The target is a putative DNA alkylation repair enzyme from Bacillota, possibly just one domain of it.

Target sequence: MNIFEIFYASRNEENSKKMAAYMKNKFEFLGIAKHERAKLSKDFLKQHKKDISIDWEFIFKCYDMPEREFHYLALDYILL

Starting nanobody, numbered sequentially along the chain: QVQLVESGGGLVQPGGSLRLSCAASRSIFNFVLMGWYRQAPGKERESVASHVVNRKSEYADSVKGRFTISRDNAKNTVYLQMNSLKPEDTAVYYCTTVDYLEVSFSWGQGTQVTVSS

Predicted starting complex, target first:
């Protein structure tokens, strides 16, 4: 499964609504807490730490997604 | 929400130079990624220059040695110096940024660069 499918598989609707409400409904969420998001993305980020250059299409895709967890994933990737 | 306004495009002969500017509506201090990408009609967009803070700038092979990305924090502006321009550089050029604190990806409306005899 690619990283997007992994994140979608871990979505939690109840947490999604709580996270969105906490952010005054400015963003959509999958409902994945920060510590769980870190676990889910660990291997993906470790593998991409070997990359020579930034994959801009990955960043575009992350920010094309409405869910905030993908925006955080893009930031984690940039800062490897 | 940051606004980015590109300028400095235009019509130029092959071999010429242009300097693109990308003015931000606020401080660019927290921009951890700055980049320029371009899109020609009917083609996929492509990155031409990028800079992650505290790393060397990266360039597409097609522009390496001809283009230089830079920033001026005092003016809240990102630049792309384009030298030895070729017809295949013809495209709309977009400035892009990722802001660490806002966790946001932004781009502007683009500036047209046309390289033609």
């Amino acid at each position: 499964m690619n990283i997007f499918e992994i994140f979608y598989a871990s979505r939690n609707e109840e947490n999604s609504k709580k996270m969105a409400a906490y952010m005054k409904n400015k963003f959509e969420f999958l409902g994945i807490a920060k510590h769980e998001r870190a676990k889910l993305s660990k291997d993906f980020l470790k593998q991409h730490k070997k990359d020579i250059s930034i994959d801009w299409e990955f960043i575009f895709k992350c920010y094309d997604m409405p869910e905030r967890e993908f925006h955080y994933l893009a930031l984690d990737y940039i800062l490897l | 929400q940051v606004q980015l306004v590109e300028s400095g495009g235009g019509l130029v002969q092959p071999g010429g130079s242009l300097r693109l500017s990308c003015a931000a509506s606020r401080s660019i201090f927290n921009f951890v990624l700055m980049g320029w990408y371009r899109q020609a009609p009917g083609k996929e967009r492509e990155s031409v220059a990028s800079h992650v803070v505290n790393r060397k700038s990266e360039y597409a092979d097609s522009v390496k040695g001809r283009f230089t990305i830079s920033r001026d924090n005092a003016k809240n502006t990102v630049y792309l110096q384009m030298n030895s321009l070729k017809p295949e550089d013809t495209a709309v050029y977009y400035c892009t940024t990722v802001d660490y604190l806002e966790v946001s990806f932004s781009w502007g409306q683009g500036t047209q660069v046309t390289v033609s005899s």

All structures and binding effects here were computed rather than measured, and may be mistaken.

## Val103 to Trp

Replacing the binder's Val103, in CDR3, with Trp was computed to be unfavorable. Valine had nestled among the target's Arg68, His71, Tyr72 and Leu75. Tryptophan kept the backbone hydrogen bond to Arg68 but packed only against Tyr72 and Leu75, suggesting that the large ring fitted this site less well.

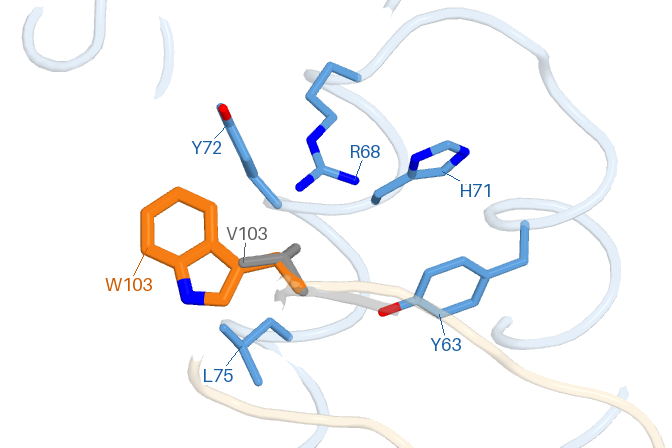
Val103 to Trp near the target's Arg68, His71, Tyr72 and Leu75, with the old side chain gray, the new one orange and target residues blue. Throughout, dashed lines are the polar contacts of just the one model drawn; the discussion ignores those that don't recur across predictions.

## Phe105 to Tyr

Phe105 to Tyr, also in CDR3, came out as unfavorable. Phenylalanine had touched the target's Trp56, Ile59, Phe60 and Tyr63, whereas tyrosine retained only Phe60. The binder's Glu58 and Glu102 also lost their hydrogen bonds to the target. The added hydroxyl may have been hard to accommodate in this hydrophobic patch.

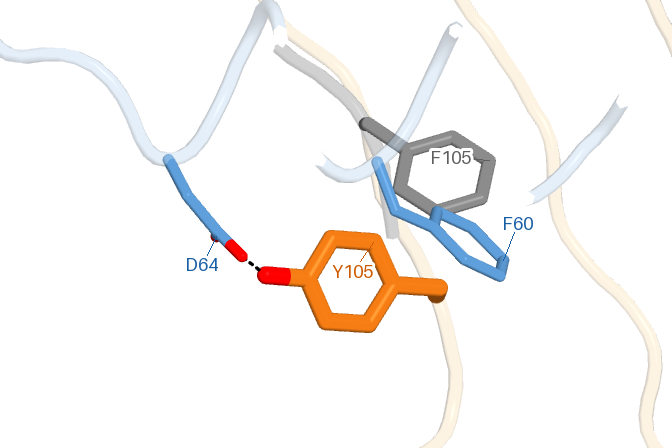
Phe105 to Tyr by the target's Phe60 and Asp64, with the old binder overlaid on the new pose.

## Val52 to Trp

In CDR2, Val52 to Trp was predicted to be unfavorable. Both side chains lay against the target's Ile54 and Ile78, so the extra bulk found no new partner. The binder's Arg55 lost its hydrogen bond to the backbone of the target's Leu80, perhaps because the loop shifted.

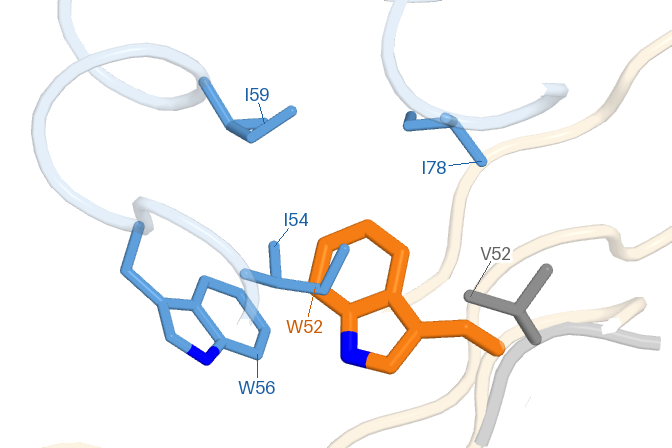
Val52 to Trp near the target's Ile54 and Ile78.

## Leu33 to Ala

The CDR1 substitution Leu33 to Ala was computed to be favorable, and this variant became the incumbent. Alanine still met the target's Trp56 and Ile78. Nearby, the binder's Ser50 gained a hydrogen bond to Trp56, its Val32 reached Ile78, and its Arg55 traded the Leu80 bond for contact with Ile54. A smaller side chain probably let the surfaces settle together.

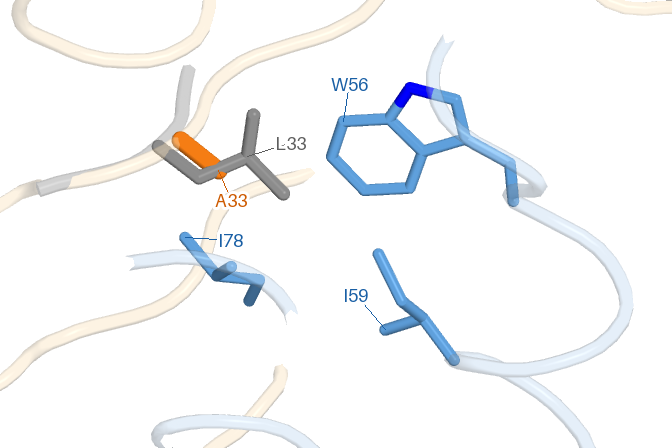
Leu33 to Ala beside the target's Trp56, Ile59 and Ile78.

## Met34 to Thr

Changing Met34 to Thr in CDR1 was computed to be neutral, so the incumbent stayed. Either residue only grazed the target's Trp56. A new contact between the binder's Val98 and the target's Tyr63 brought no evident benefit.

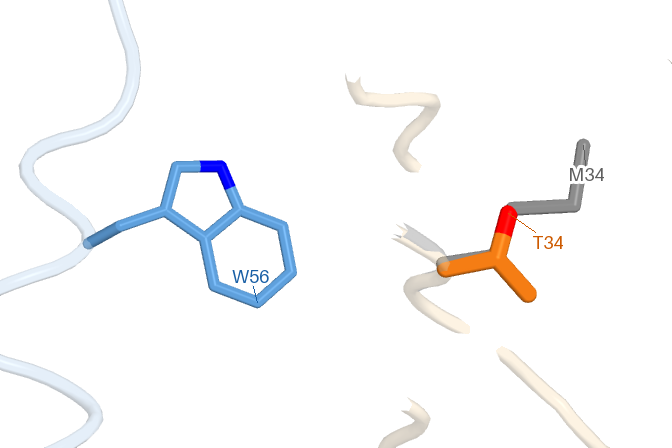
Met34 to Thr near the target's Trp56.

## Val98 to Thr, Tyr100 to Asn and Glu102 to Arg

Together, these CDR3 substitutions were computed to be strongly unfavorable. Thr98 still touched the target's Ile78, and Arg102 kept the backbone hydrogen bond to its Arg68. Asn100 contacted the target's Leu75 instead of Leu79. More polar groups against a hydrophobic helix, or a positive charge near Arg68, could have been costly, but the variant did not separate these effects.

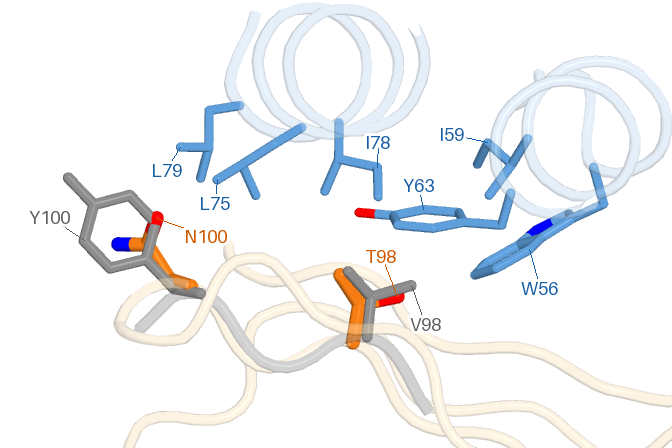
Val98 to Thr and Tyr100 to Asn near the target's Leu75, Ile78 and Leu79.

## Glu102 to Leu

Glu102 to Leu made essentially no computed difference and was not kept. This binder position bonded to the target's Arg68 through its backbone, which leucine could do as well as glutamate.

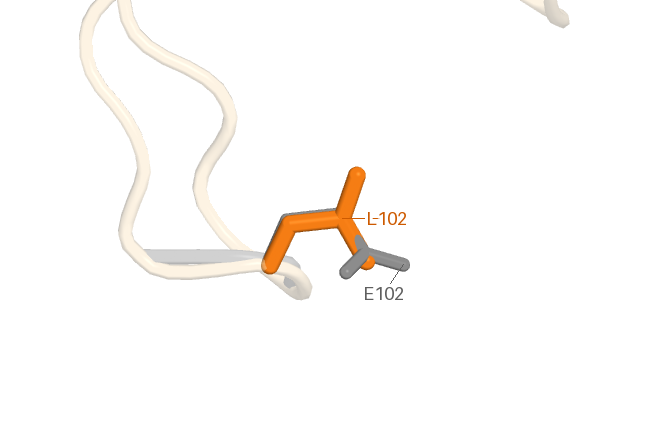
Glu102 to Leu, with no target residue close enough to be drawn.

## Tyr100 to His

For the binder's Tyr100 to His, the prediction was unfavorable. Tyrosine had rested against the target's Leu79, while histidine met Leu75 instead. Asparagine had made the same switch, hinting that a side chain long enough to reach Leu79 was useful.

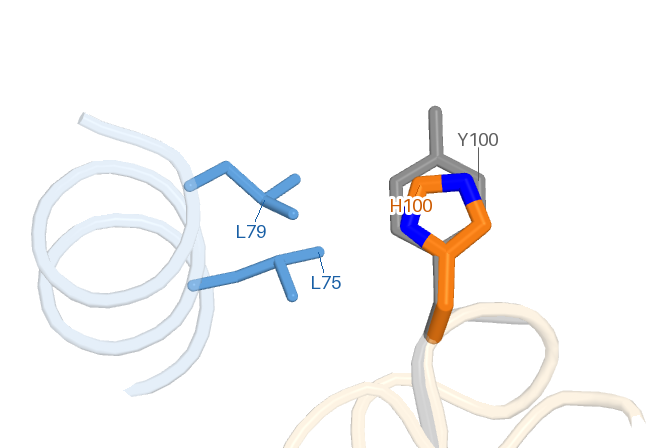
Tyr100 to His beside the target's Leu75 and Leu79.

## Val32 to Ala, Arg55 to Asn and Thr96 to Ala

This combination, spanning all three CDRs, was computed to be unfavorable. Val32 had packed against the target's Ile78 and Leu79, which alanine merely brushed. Asn55 lost arginine's contact with the target's Ile54, while position 96 remained marginal to its Trp56. Lost hydrophobic contact was a plausible cause, though no single substitution could be blamed.

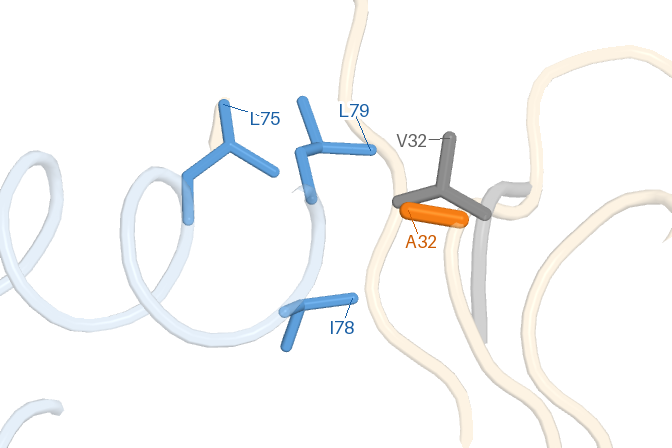
Val32 to Ala near the target's Leu75, Ile78 and Leu79.

## Met34 to Thr, Tyr100 to Lys and Glu102 to Leu

Made together, these substitutions were computed to be favorable, and all passed into the new incumbent. Lys100 lay against both Leu75 and Leu79 of the target, presumably using its long hydrocarbon stem. Thr34 and Leu102 behaved as before, and the binder's Arg55 gained a hydrogen bond to the backbone of the target's Asp51. Since Thr34 and Leu102 had each been neutral alone, lysine was the likeliest contributor, but it was never tested by itself.

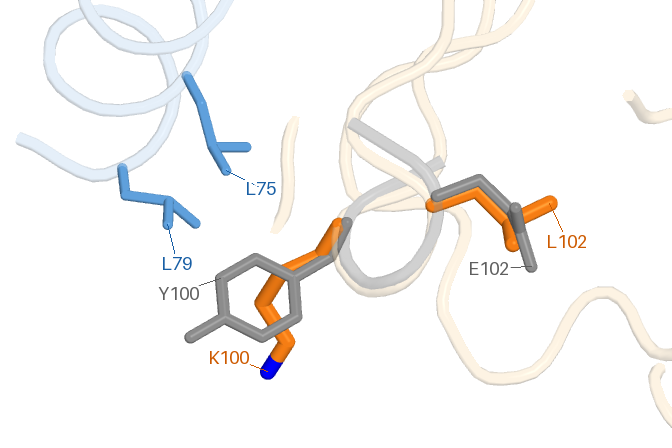
Tyr100 to Lys and Glu102 to Leu, shown with the target's Leu75 and Leu79.

## Val52 to Asp

An unfavorable prediction followed the change of the binder's Val52 to Asp. Aspartate kept contact with the target's Ile54 but lost Ile78, and the binder's Lys100 slipped off Leu79. With the tryptophan result, this suggested that the gap between the isoleucines preferred something compact and nonpolar.

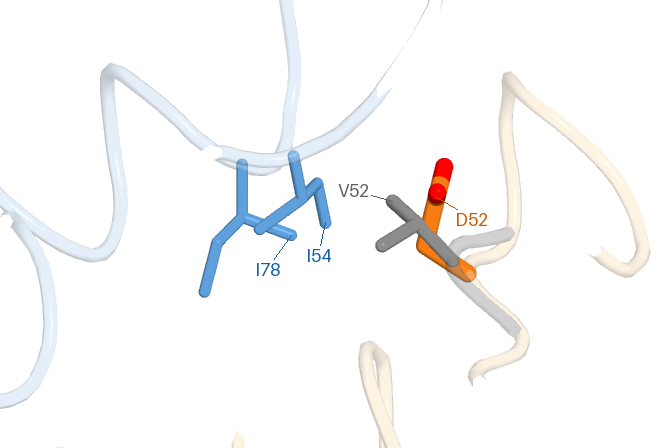
Val52 to Asp beside the target's Ile54 and Ile78.

## Val53 to Leu

Val53 to Leu, in CDR2, was computed to be unfavorable. Valine had only skimmed the target's Leu79, and leucine made no lasting contact. So small a difference did not explain the result.

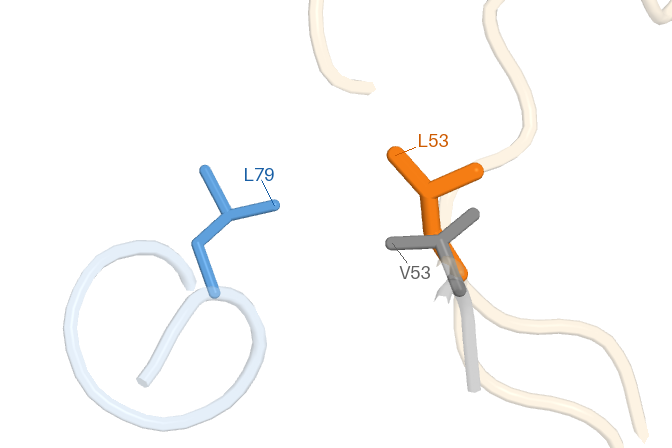
Val53 to Leu near the target's Leu79.

## Val32 to Trp

Enlarging the binder's Val32 to Trp was predicted to be highly unfavorable. Tryptophan held on to the target's Leu79 but lost Ile78, and the binder's Lys100 came away from both Leu75 and Leu79. The ring probably crowded the neighboring loop off this helix.

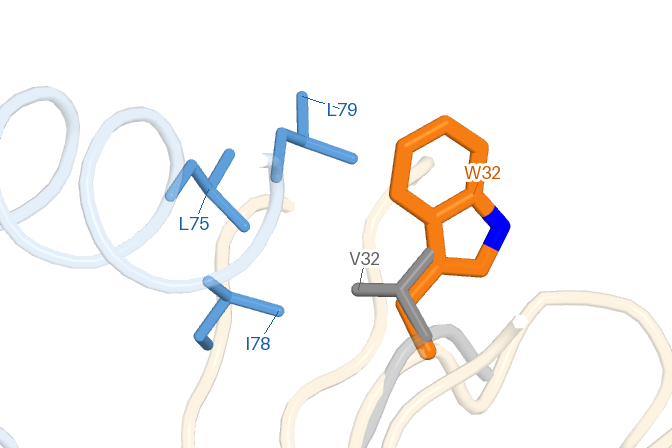
Val32 to Trp beside the target's Leu75, Ile78 and Leu79.

## Ala33 to Lys

The binder's Ala33 to Lys was computed to be strongly unfavorable. Lysine added the target's Ile59 to the existing Trp56 and Ile78 contacts, but the hydrogen bond from the binder's Ser50 to Trp56 disappeared. Burying a long, charged side chain among hydrophobic residues likely outweighed any extra contact.

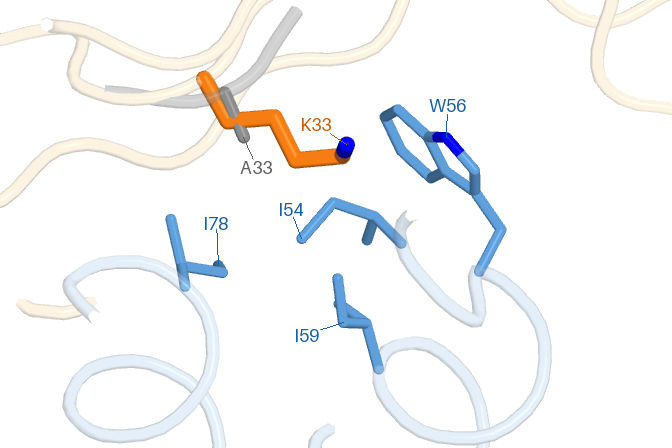
Ala33 to Lys among the target's Trp56, Ile59 and Ile78.

## Ser50 to Met

Ser50 to Met in CDR2 was computed to be neutral, leaving the incumbent in place. Methionine stayed against the target's Trp56 but gave up serine's hydrogen bond. Either that bond mattered little, or the larger nonpolar surface compensated.

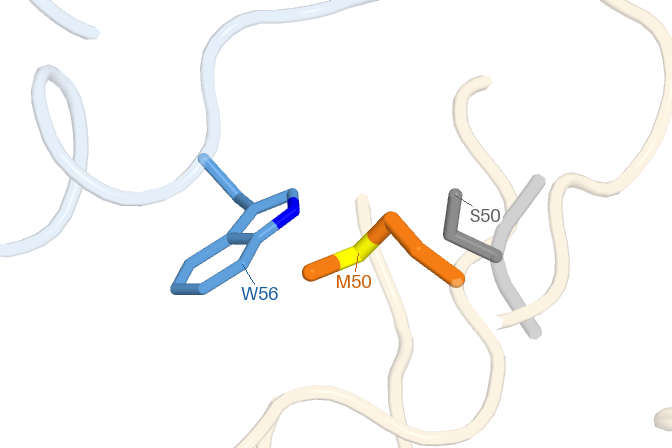
Ser50 to Met beside the target's Trp56.

## Phe105 to Leu

Swapping the binder's Phe105 for Leu was computed to be strongly favorable, giving a new incumbent. Phenylalanine by now contacted the target's Phe60 and Tyr63, and leucine did the same, while the binder's Glu58 gained a hydrogen bond to the target's Ser53. These contacts hardly accounted for so large a gain. Given the tyrosine result, a smaller nonpolar side chain may simply have fitted better.

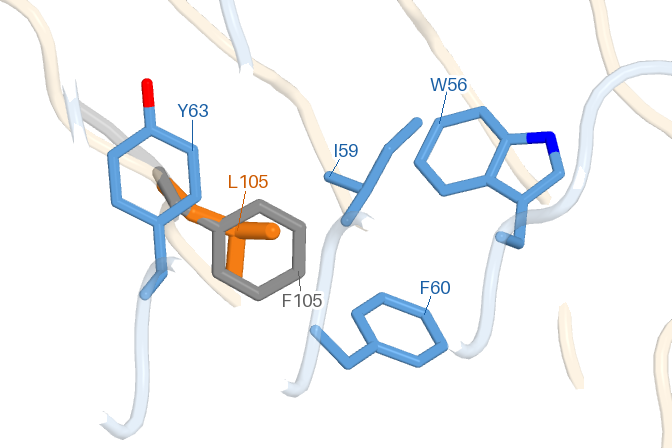
Phe105 to Leu near the target's Trp56, Ile59, Phe60 and Tyr63.

## What the predictions favor

That last variant was the best overall, carrying Ala33, Thr34, Lys100, Leu102 and Leu105. It was computed to be far more favorable than the starting nanobody, with a confidently modelled interface.

Final sequence: QVQLVESGGGLVQPGGSLRLSCAASRSIFNFVATGWYRQAPGKERESVASHVVNRKSEYADSVKGRFTISRDNAKNTVYLQMNSLKPEDTAVYYCTTVDKLLVSLSWGQGTQVTVSS

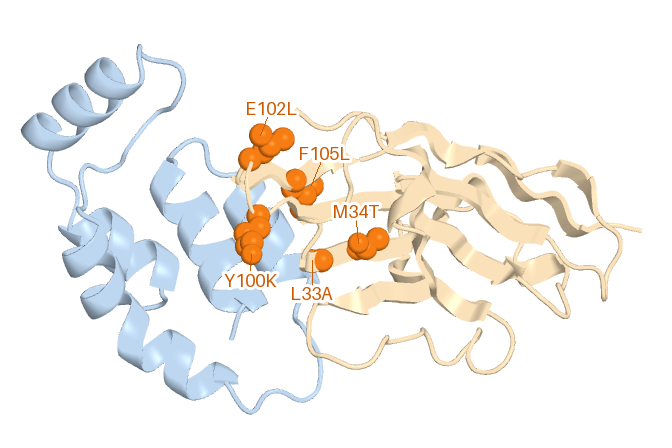
The final complex, with the target pale blue, the binder pale orange and side chains that differ from the start as orange spheres.

The predictions favor covering the target's hydrophobic helices with modestly sized side chains. On the binder, that means alanine at 33 against Trp56 and Ile78, leucine at 105 against Phe60 and Tyr63, and valines at 32 (against Ile78 and Leu79), 52 (Ile54) and 103 (Arg68, His71, Tyr72 and Leu75). Position 100 appears to need the length to reach Leu79.

In the final model, the binder's framework residues Tyr37 and Trp107 also covered Phe60. Its Arg55 and Glu58 formed hydrogen bonds with the target's loop from Asp51 to Ile54, and the backbone at 102 and 103 bonded to Arg68. Binder positions 34, 50 and 102 tolerated the single substitutions tried.

The predictions argue against tryptophan at binder positions 32, 52 or 103, tyrosine at 105, histidine at 100, leucine at 53, and charged side chains such as Lys33 or Asp52 pressed into the hydrophobic surface.